Minibinder substitutions against a Vibrio SMI1/KNR4 family protein

This site on a Vibrio SMI1/KNR4 family protein poses a mixed chemical problem. An extended strand at the C terminus offers backbone hydrogen bonds, while a separate patch of aromatic and aliphatic side chains is bordered by both acidic and basic groups. An 81-residue minibinder has to pair with the strand, cover the nonpolar patch and accommodate those charges, all with one small fold.

Target sequence: MINIEKKLEELNVILAIEEVNTALPPMPSSASHIVRHYKRSVLFSENVIFKPQYKTSLEGRNGDLSLEVLWGIEDSPFNIEKANQSLKNLEAESDLYSIGGSSGSNHICVSTDDNAIYLFTNGIDMTRFKLFDHADDFFNALTIEKSSGSDNSQTVSVQLDF

Starting binder: MRRRRRRRRVTIEVPREYLRAVRRRARIIRMLGFTDEEFERARREVEDIARELAEELGIPDEDLDLLIDLGDEVLERARRR

Predicted structure:
């Protein structure tokens, strides 16, 4: 069993569990077993990526998908109840419960039917893709993407119109 | 007759870390929809990141203002679809 708290610390997350109401709001046990380890939303400062167990055709050139955010229980724009209301408004199947977000504004969900991890797309094609058999596999797969742009070190040129 | 302003185009060098932070929040805005209060909190967070990076990288105040304007525009575009 993966230690989610240790994995998040390896990804440079500072856990602040005691800053948030210790009681979890109502949620499926599939999600509460995950969310209890961080409670507060996590907006990664690093570019966090993973290679799914199951191909989705949405991967980048290196076979990666991103993890942008893990929803939290605090009163903020990144609240898990707010995120799941958004998922329901997209008419996602009722077994999916959103625990985070990926690039492309897609939901990363746990399924209450099989406890597997899915991607639910937030685009024209409203579909779900299995990513991992278990949450442990998902968290174990998370890594920090290292920059490959050595000749353009820390900046990019952007054109602004006034 | 309404007054028409000539557009100015400015190119700036943007820290990748800043752009990542701005784009991440823009994606979440599109994903969840923000109230005005939530949006303003996100704008302040992005502005705080810009100011921290400006101190670290020695970015002059003129360029910092442009970074903040960039962040504001990206986030506002995310609300307008």
């Amino acid at each position: 069993m993966i230690n989610i708290e240790k994995k998040l610390e390896e990804l440079n997350v500072i856990l602040a569990i005691e800053e948030v109401n210790t009681a979890l709001p109502p949620m499926p046990s599939s999600a509460s077993h995950i969310v209890r380890h961080y409670k507060r939303s996590v907006l990664f400062s690093e570019n966090v990526i993973f290679k799914p167990q199951y191909k989705t055709s949405l991967e980048g050139r290196n076979g990666d998908l991103s993890l942008e955010v893990l929803w939290g229980i605090e009163d903020s724009p990144f609240n898990i109840e707010k995120a799941n209301q958004s998922l329901k408004n997209l008419e996602a199947e009722s077994d999916l419960y959103s625990i985070g977000g990926s690039s492309g504004s897609n939901h990363i969900c746990v399924s209450t039917d099989d406890n597997a991890i899915y991607l639910f797309t937030n685009g024209i094609d409203m579909t779900r893709f299995k990513l991992f058999d278990h949450a442990d596999d998902f968290f174990n797969a998370l890594t920090i993407e290292k920059s490959s742009g050595s000749d353009n070190s820390q900046t990019v040129s952007v054109q602004l119109d006034f | 007759m309404r007054r028409r302003r000539r557009r100015r185009r400015v190119t700036i060098e943007v820290p990748r870390e800043y752009l990542r932070a701005v784009r991440r929040r823009a994606r979440i805005i599109r994903m969840l929809g923000f109230t005005d209060e939530e949006f303003e909190r996100a704008r302040r967070e992005v502005e705080d990141i810009a100011r921290e990076l400006a101190e670290e990288l020695g970015i002059p105040d003129e360029d910092l203002d442009l970074l903040i304007d960039l962040g504001d525009e990206v986030l506002e575009r995310a609300r307008r679809r």

In the starting model, the binder's strand runs along target residues V156 to F162. Its first helix lies across target L43, V69, W71 and F78, its second passes target P77 and K82, and its third reaches target L160 and F162. Each candidate carries substitutions in the binder and is compared with the incumbent, the best design up to that point. All the structures, and every gain, loss or tie described here, come from computation rather than measurement.

The first candidate combines R9Q and E38I. R9, on the binder's strand, lies against target Q159 and forms a salt bridge with D161, while E38, in the second helix, touches target P77 and pairs with K82. The candidate ranks far lower and has no reliably predicted binding mode. Neither glutamine nor isoleucine can form a salt bridge, so lost charge pairing is a plausible cause, though the two effects cannot be separated.

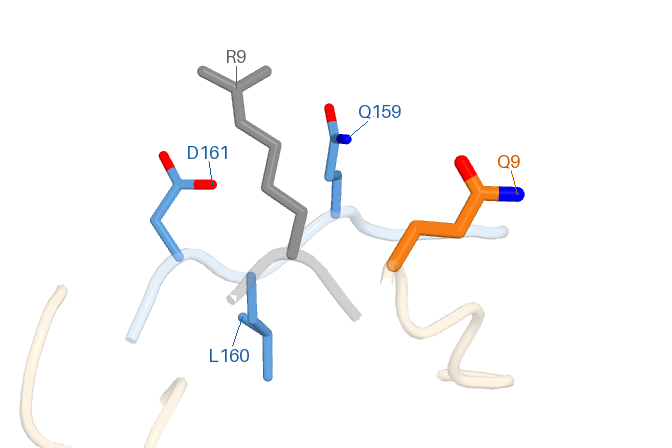
R9Q, laid onto the earlier design's pose near target Q159, L160 and D161, with the old side chain gray, the new one orange and target residues blue. Throughout, dashed lines are the polar contacts of just the one model drawn; only those that persist from model to model count as bonds in the text.

Next come R20K and L32Y, both in the first helix. R20 only grazes target S45 and N47, whereas L32 nestles against target W71, K82 and A83. The pair underperforms by a wide margin in silico, and its placement on the target is uncertain. I suspect the tyrosine, whose bulky ring and hydroxyl may not fit where leucine does, but the lysine cannot be cleared on this evidence.

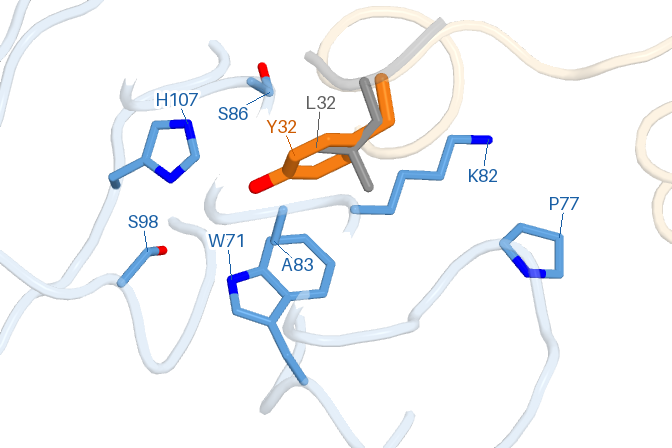
L32Y with target W71, P77, K82, A83, S86 and H107.

Another candidate pairs L57Y with V74I. L57, in the second helix, just brushes target Q154, and V74, in the third, has no persistent target contact. This design scores above the incumbent and replaces it, so both substitutions carry forward. Y57 hydrogen-bonds to target Q154 and rests against Q154 and T155, while binder R27 gives up a hydrogen bond to target S105. A longer side chain with a polar tip seems well suited to this polar stretch. I74 still makes no steady contact, but it could contribute through the binder's own packing.

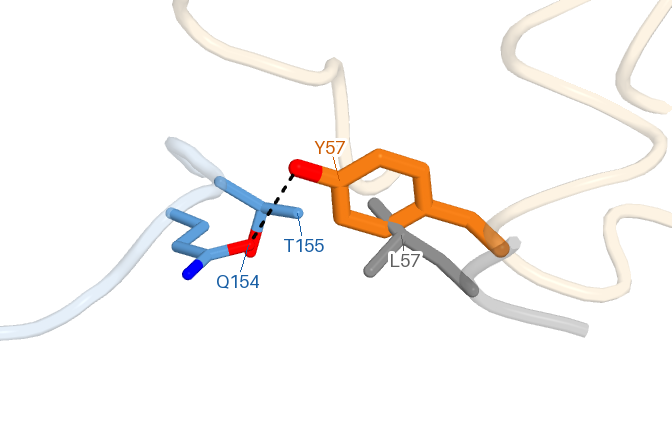
L57Y beside target Q154 and T155.

M31I alters a first-helix residue that touches target W71, G101, S105, N106 and H107, and whose backbone hydrogen-bonds to S86. The result ranks far below the incumbent. Isoleucine keeps most of these contacts but misses N106, and binder R27 now leans on target E68. The contact changes are modest for so large a drop. Perhaps the slender, flexible methionine fills this recess in a way that a shorter side chain, branched close to the backbone, cannot.

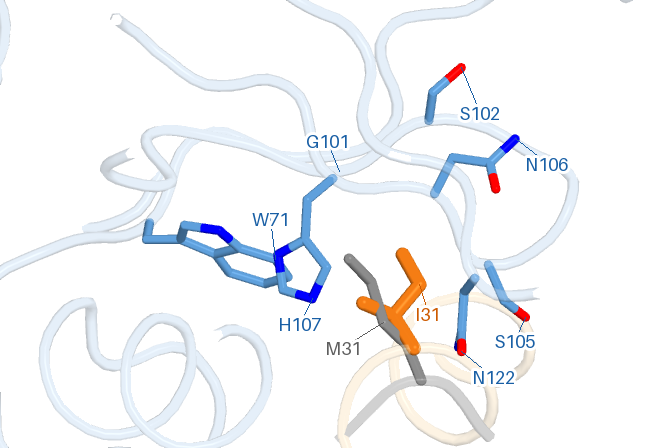
M31I among target W71, G101, S105, N106 and H107.

R20Y replaces an arginine that, in the current incumbent, donates a hydrogen bond to the backbone of target S45. The candidate scores lower. Tyrosine trades that bond for contact with target N47. Binder R16 and L19 gain contact with target V156 and R27 regains its bond to S105, but binder R25 leaves target L43 and R41 loses a bond to the backbone of D75. A flexible, cationic donor probably suits this loop better than a ring does.

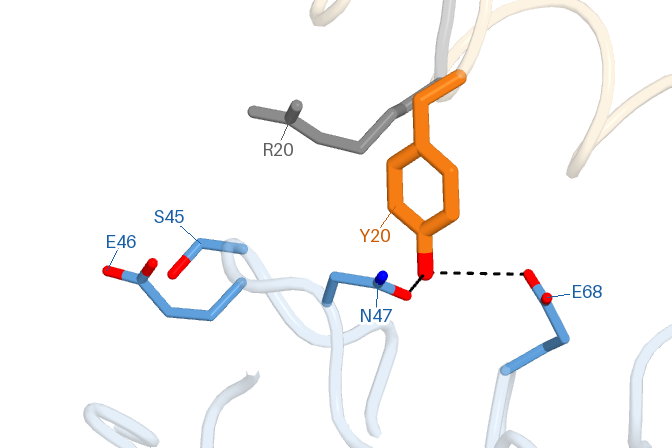
R20Y near target S45, E46, N47 and E68.

E38D removes one methylene from the second-helix glutamate that touches target P77 and K82 and forms a salt bridge with the latter. This candidate far outperforms the incumbent in silico and takes its place. Aspartate keeps the salt bridge and the P77 contact without lying against the lysine. Around it, binder I28 gains contact with target L43, F34 with F78 and R41 with P77. Meanwhile binder M31 loses target N106, and L32 and G33 lose K82. My reading is that the shorter acid preserves the charge pair while letting the binder settle toward the target's nonpolar loop residues.

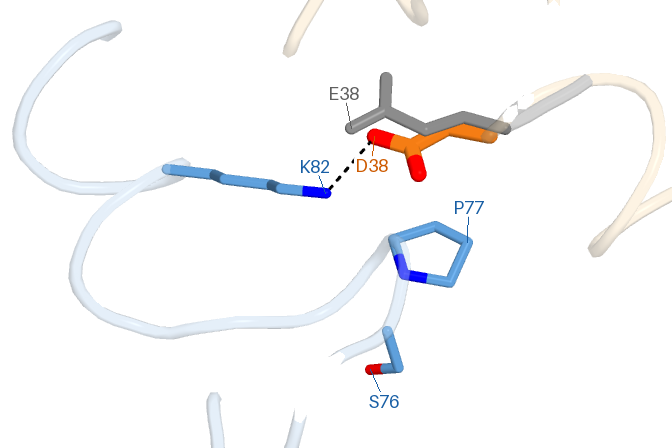
E38D with target S76, P77 and K82.

G33D puts an acid in the loop after the first helix, where the glycine now has no lasting target contact. The design ranks level with the incumbent and is not adopted. The aspartate only skims target K82 and N89, and binder F34 loses contact with target F78. A charge near a lysine seems to add little when no steady salt bridge forms.

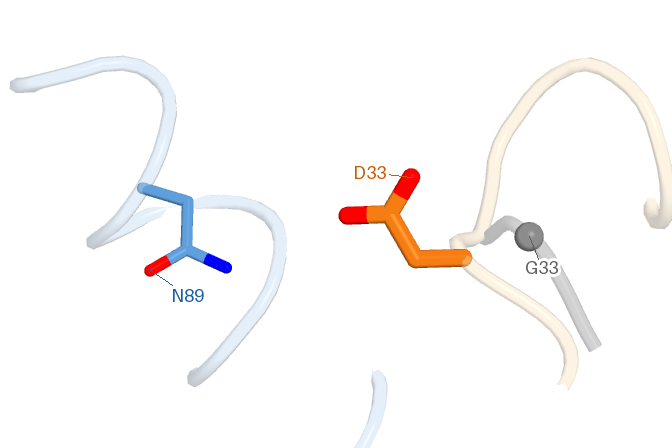
G33D near target N89.

R25F changes a first-helix arginine that rests against target L43. It scores far below the incumbent. The phenylalanine touches both L43 and F78, which looks attractive locally. However, binder R20 and R24 lose hydrogen bonds to the backbones of target S45 and E46, respectively, and binder I28 loses L43. The ring may be disturbing the fit of the helix against this loop, at a cost greater than its added nonpolar contact repays.

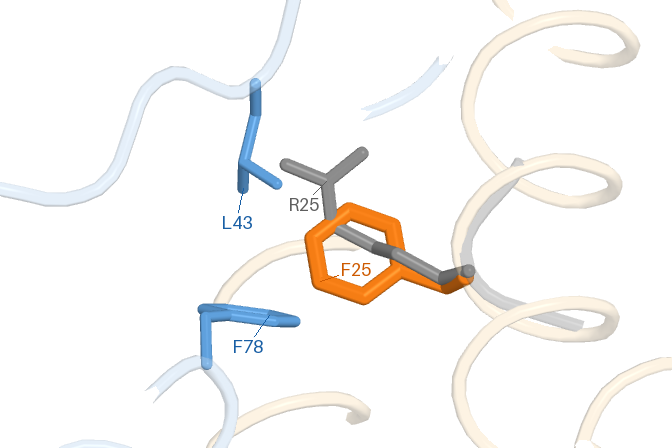
R25F with target L43 and F78.

I12L and I49L are tried together. I12 pairs through its backbone with target V158 and sets its side chain on L160, while I49, in the second helix, has no sustained target contact. The combination ranks lower. L12 keeps the isoleucine's contacts and L49 gains none, but binder I28 loses target L43 and binder L70 loses target L160. A shift in the binder's internal packing could be responsible, with either substitution as its source.

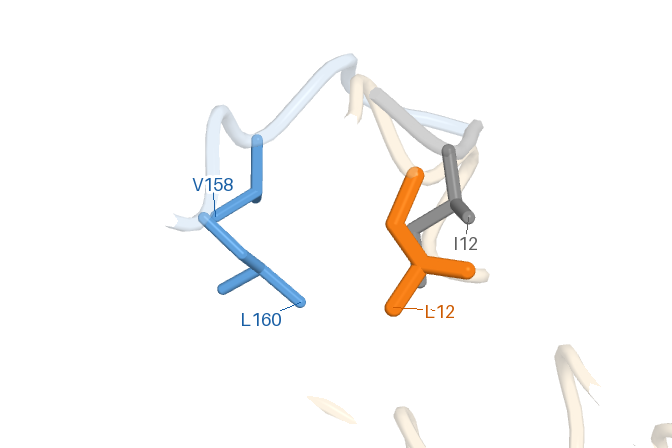
I12L beside target V158 and L160.

L66F enlarges a third-helix residue that sits against target L160 and F162. The ranking is essentially unchanged, and leucine stays. Phenylalanine touches the same partners, suggesting that there is room for a ring here but little to gain from one.

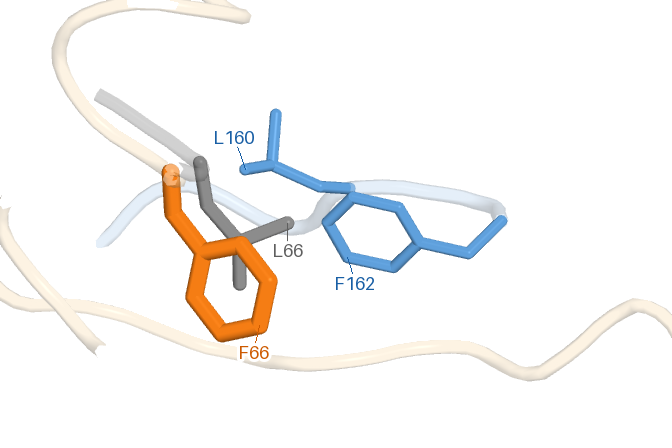
L66F with target L160 and F162.

I28P falls in the first helix, where the isoleucine contacts target L43, V69, W71 and F78. The candidate underperforms severely in silico, with no dependable model of the complex. Proline lacks the amide hydrogen that a helix needs and has less reach than isoleucine, so it probably compromises both the helix and its cover of the nonpolar patch.

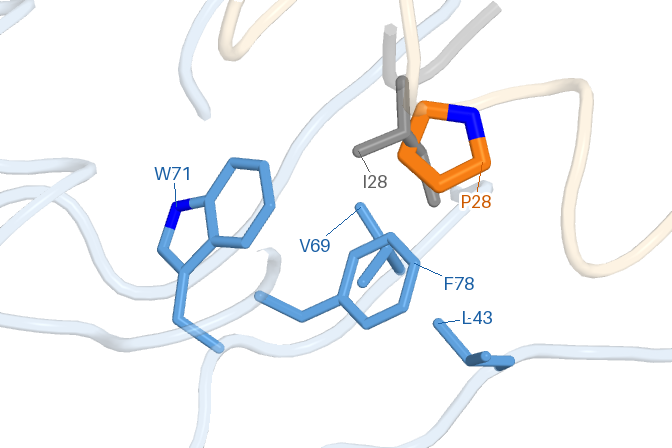
I28P among target L43, V69, W71 and F78.

V14I adds a methylene to a strand residue that pairs with the backbone of target V156 and touches V158. It scores about the same as the incumbent, which is retained. Both interactions persist, as one might expect when exchanging two nonpolar, beta-branched residues that are comfortable in strands.

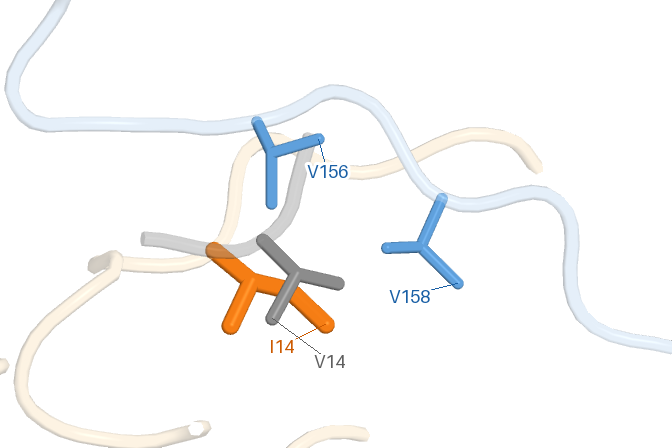
V14I with target V156 and V158.

I12L returns, now with R8E. R8, just before the binder's strand, has a backbone hydrogen bond to target F162 and also lies against it, and I12 contacts target V158 and L160 as before. The pair ranks alongside the incumbent and is set aside. E8 keeps the backbone bond but not the packing, and L12 preserves its contacts. Position 8 therefore seems to work mainly through its backbone. The tie also points toward I49L as the cause of the earlier decline, unless R8E is masking a cost of I12L.

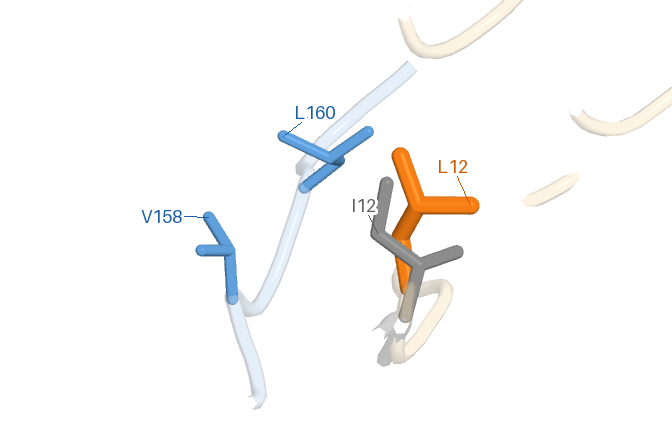
I12L, from the candidate that also carries R8E, beside target V158 and L160.

R20K is then combined with Y57G. R20 bonds to the backbone of target S45, and Y57 engages target Q154 and T155. This design scores below the incumbent. Lysine keeps the S45 bond, whereas glycine loses the tyrosine's contacts. Binder R24 and R25 also lose some of their hold on target E46, E68 and L43, although binder E13, R16 and R27 gain contacts. Removing the tyrosine, and putting a flexible glycine in a helix, is the likelier cause. Since a pose survives with K20 here, L32Y also looks more suspect in the earlier pair.

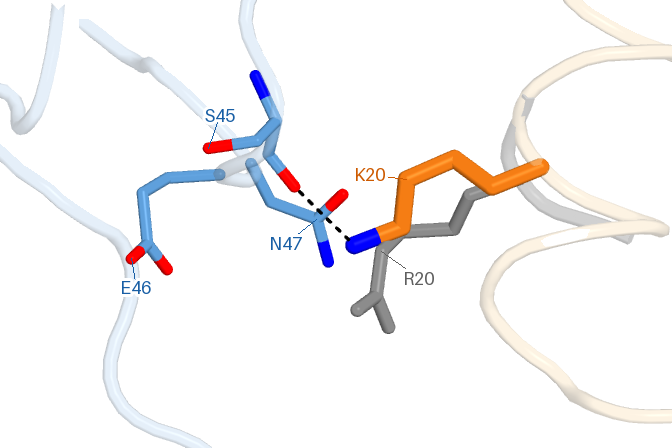
R20K near target S45, E46 and N47.

Another pairing is R7G with R41E. R7 makes only glancing contact with target F162. R41, in the second helix, forms a salt bridge with target D75 and touches P77, but also lies near the like charge of K82. The candidate neither outperforms nor underperforms in silico, and the incumbent stands. G7 remains peripheral, and E41 keeps only the P77 contact. Binder M31 loses its bond to target S86, and L70 loses target L160. Relief from repulsion by K82 may offset the lost salt bridge.

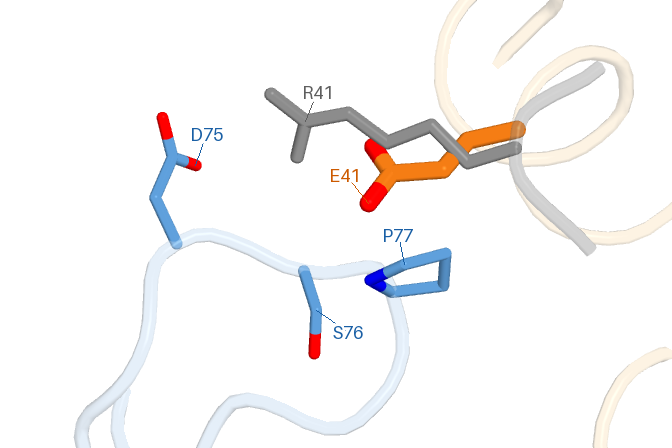
R41E with target D75, S76 and P77.

R41K and L70I alter the same arginine, with its target partners D75 and P77, and a third-helix leucine that touches target L160. They rank about even with the incumbent and are not carried forward. K41 keeps both partners without the close approach to K82, and I70 reaches target V158 as well as L160. Binder I12 shifts its packing from L160 to V158, R7 gains a salt bridge with target D161, and M31 loses its bond to S86. These look like exchanges of comparable interactions.

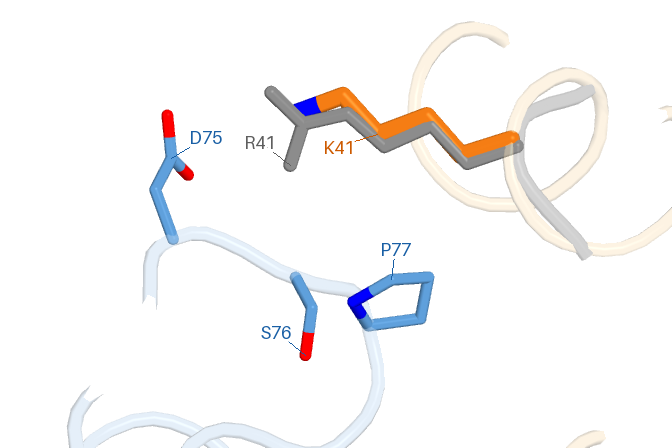
R41K with target D75, S76 and P77.

V14T is paired with R24E. V14 contacts target V156 and V158. R24, in the first helix, hydrogen-bonds to the backbones of target F44, E46 and E68, and also lies against E68 in a salt bridge. The candidate ranks far lower, and no convincing complex is predicted. Glutamate cannot donate those hydrogen bonds and would face the negative charge of E68, making it the stronger suspect. Threonine also puts a hydroxyl into a nonpolar contact and may share the blame.

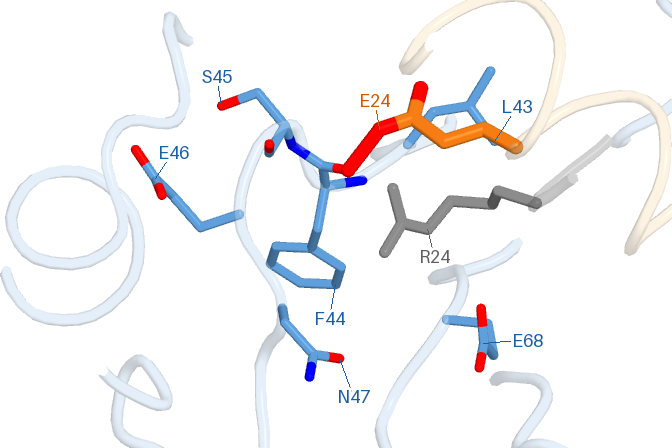
R24E near target L43, F44, S45, E46, N47 and E68.

The best design overall carries E38D, L57Y and V74I. It ranks far above the starting binder, and its interface is predicted with confidence.

Final binder: MRRRRRRRRVTIEVPREYLRAVRRRARIIRMLGFTDEDFERARREVEDIARELAEEYGIPDEDLDLLIDLGDEILERARRR

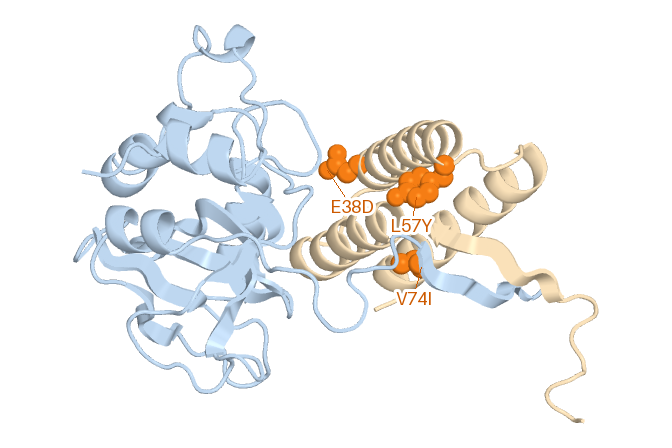
The final complex, with the target pale blue, the binder pale orange and the side chains that differ from the start shown as orange spheres.

The predictions favor a binder whose residues 8 to 14 pair with the target's C-terminal strand, with nonpolar side chains at 10, 12 and 14, backed by 66 and 70, covering target V158, L160 and F162. Conservative exchanges at 14 and 66 appear to be tolerated. Binder R9 supplies a partner for target D161, and tyrosine at 57 seems to suit target Q154 and T155, though neither position is tested alone.

The first helix looks more demanding. The models favor I28, M31 and L32 over the patch around target W71, with arginines at 20, 24 and 25 along the loop from target L43 to E46 and at 24 and 27 facing E68. Against target K82, the clearest preference is for a short acid at binder position 38, while the charge at 41 seems negotiable. The substitutions to avoid are proline at 28, isoleucine at 31 and the aromatic replacements at 20 and 25. On the less direct evidence of paired changes, the predictions also disfavor tyrosine at 32, an acid at 24, leucine at 49, glycine at 57 and removal of the charges at 9 and 38 together.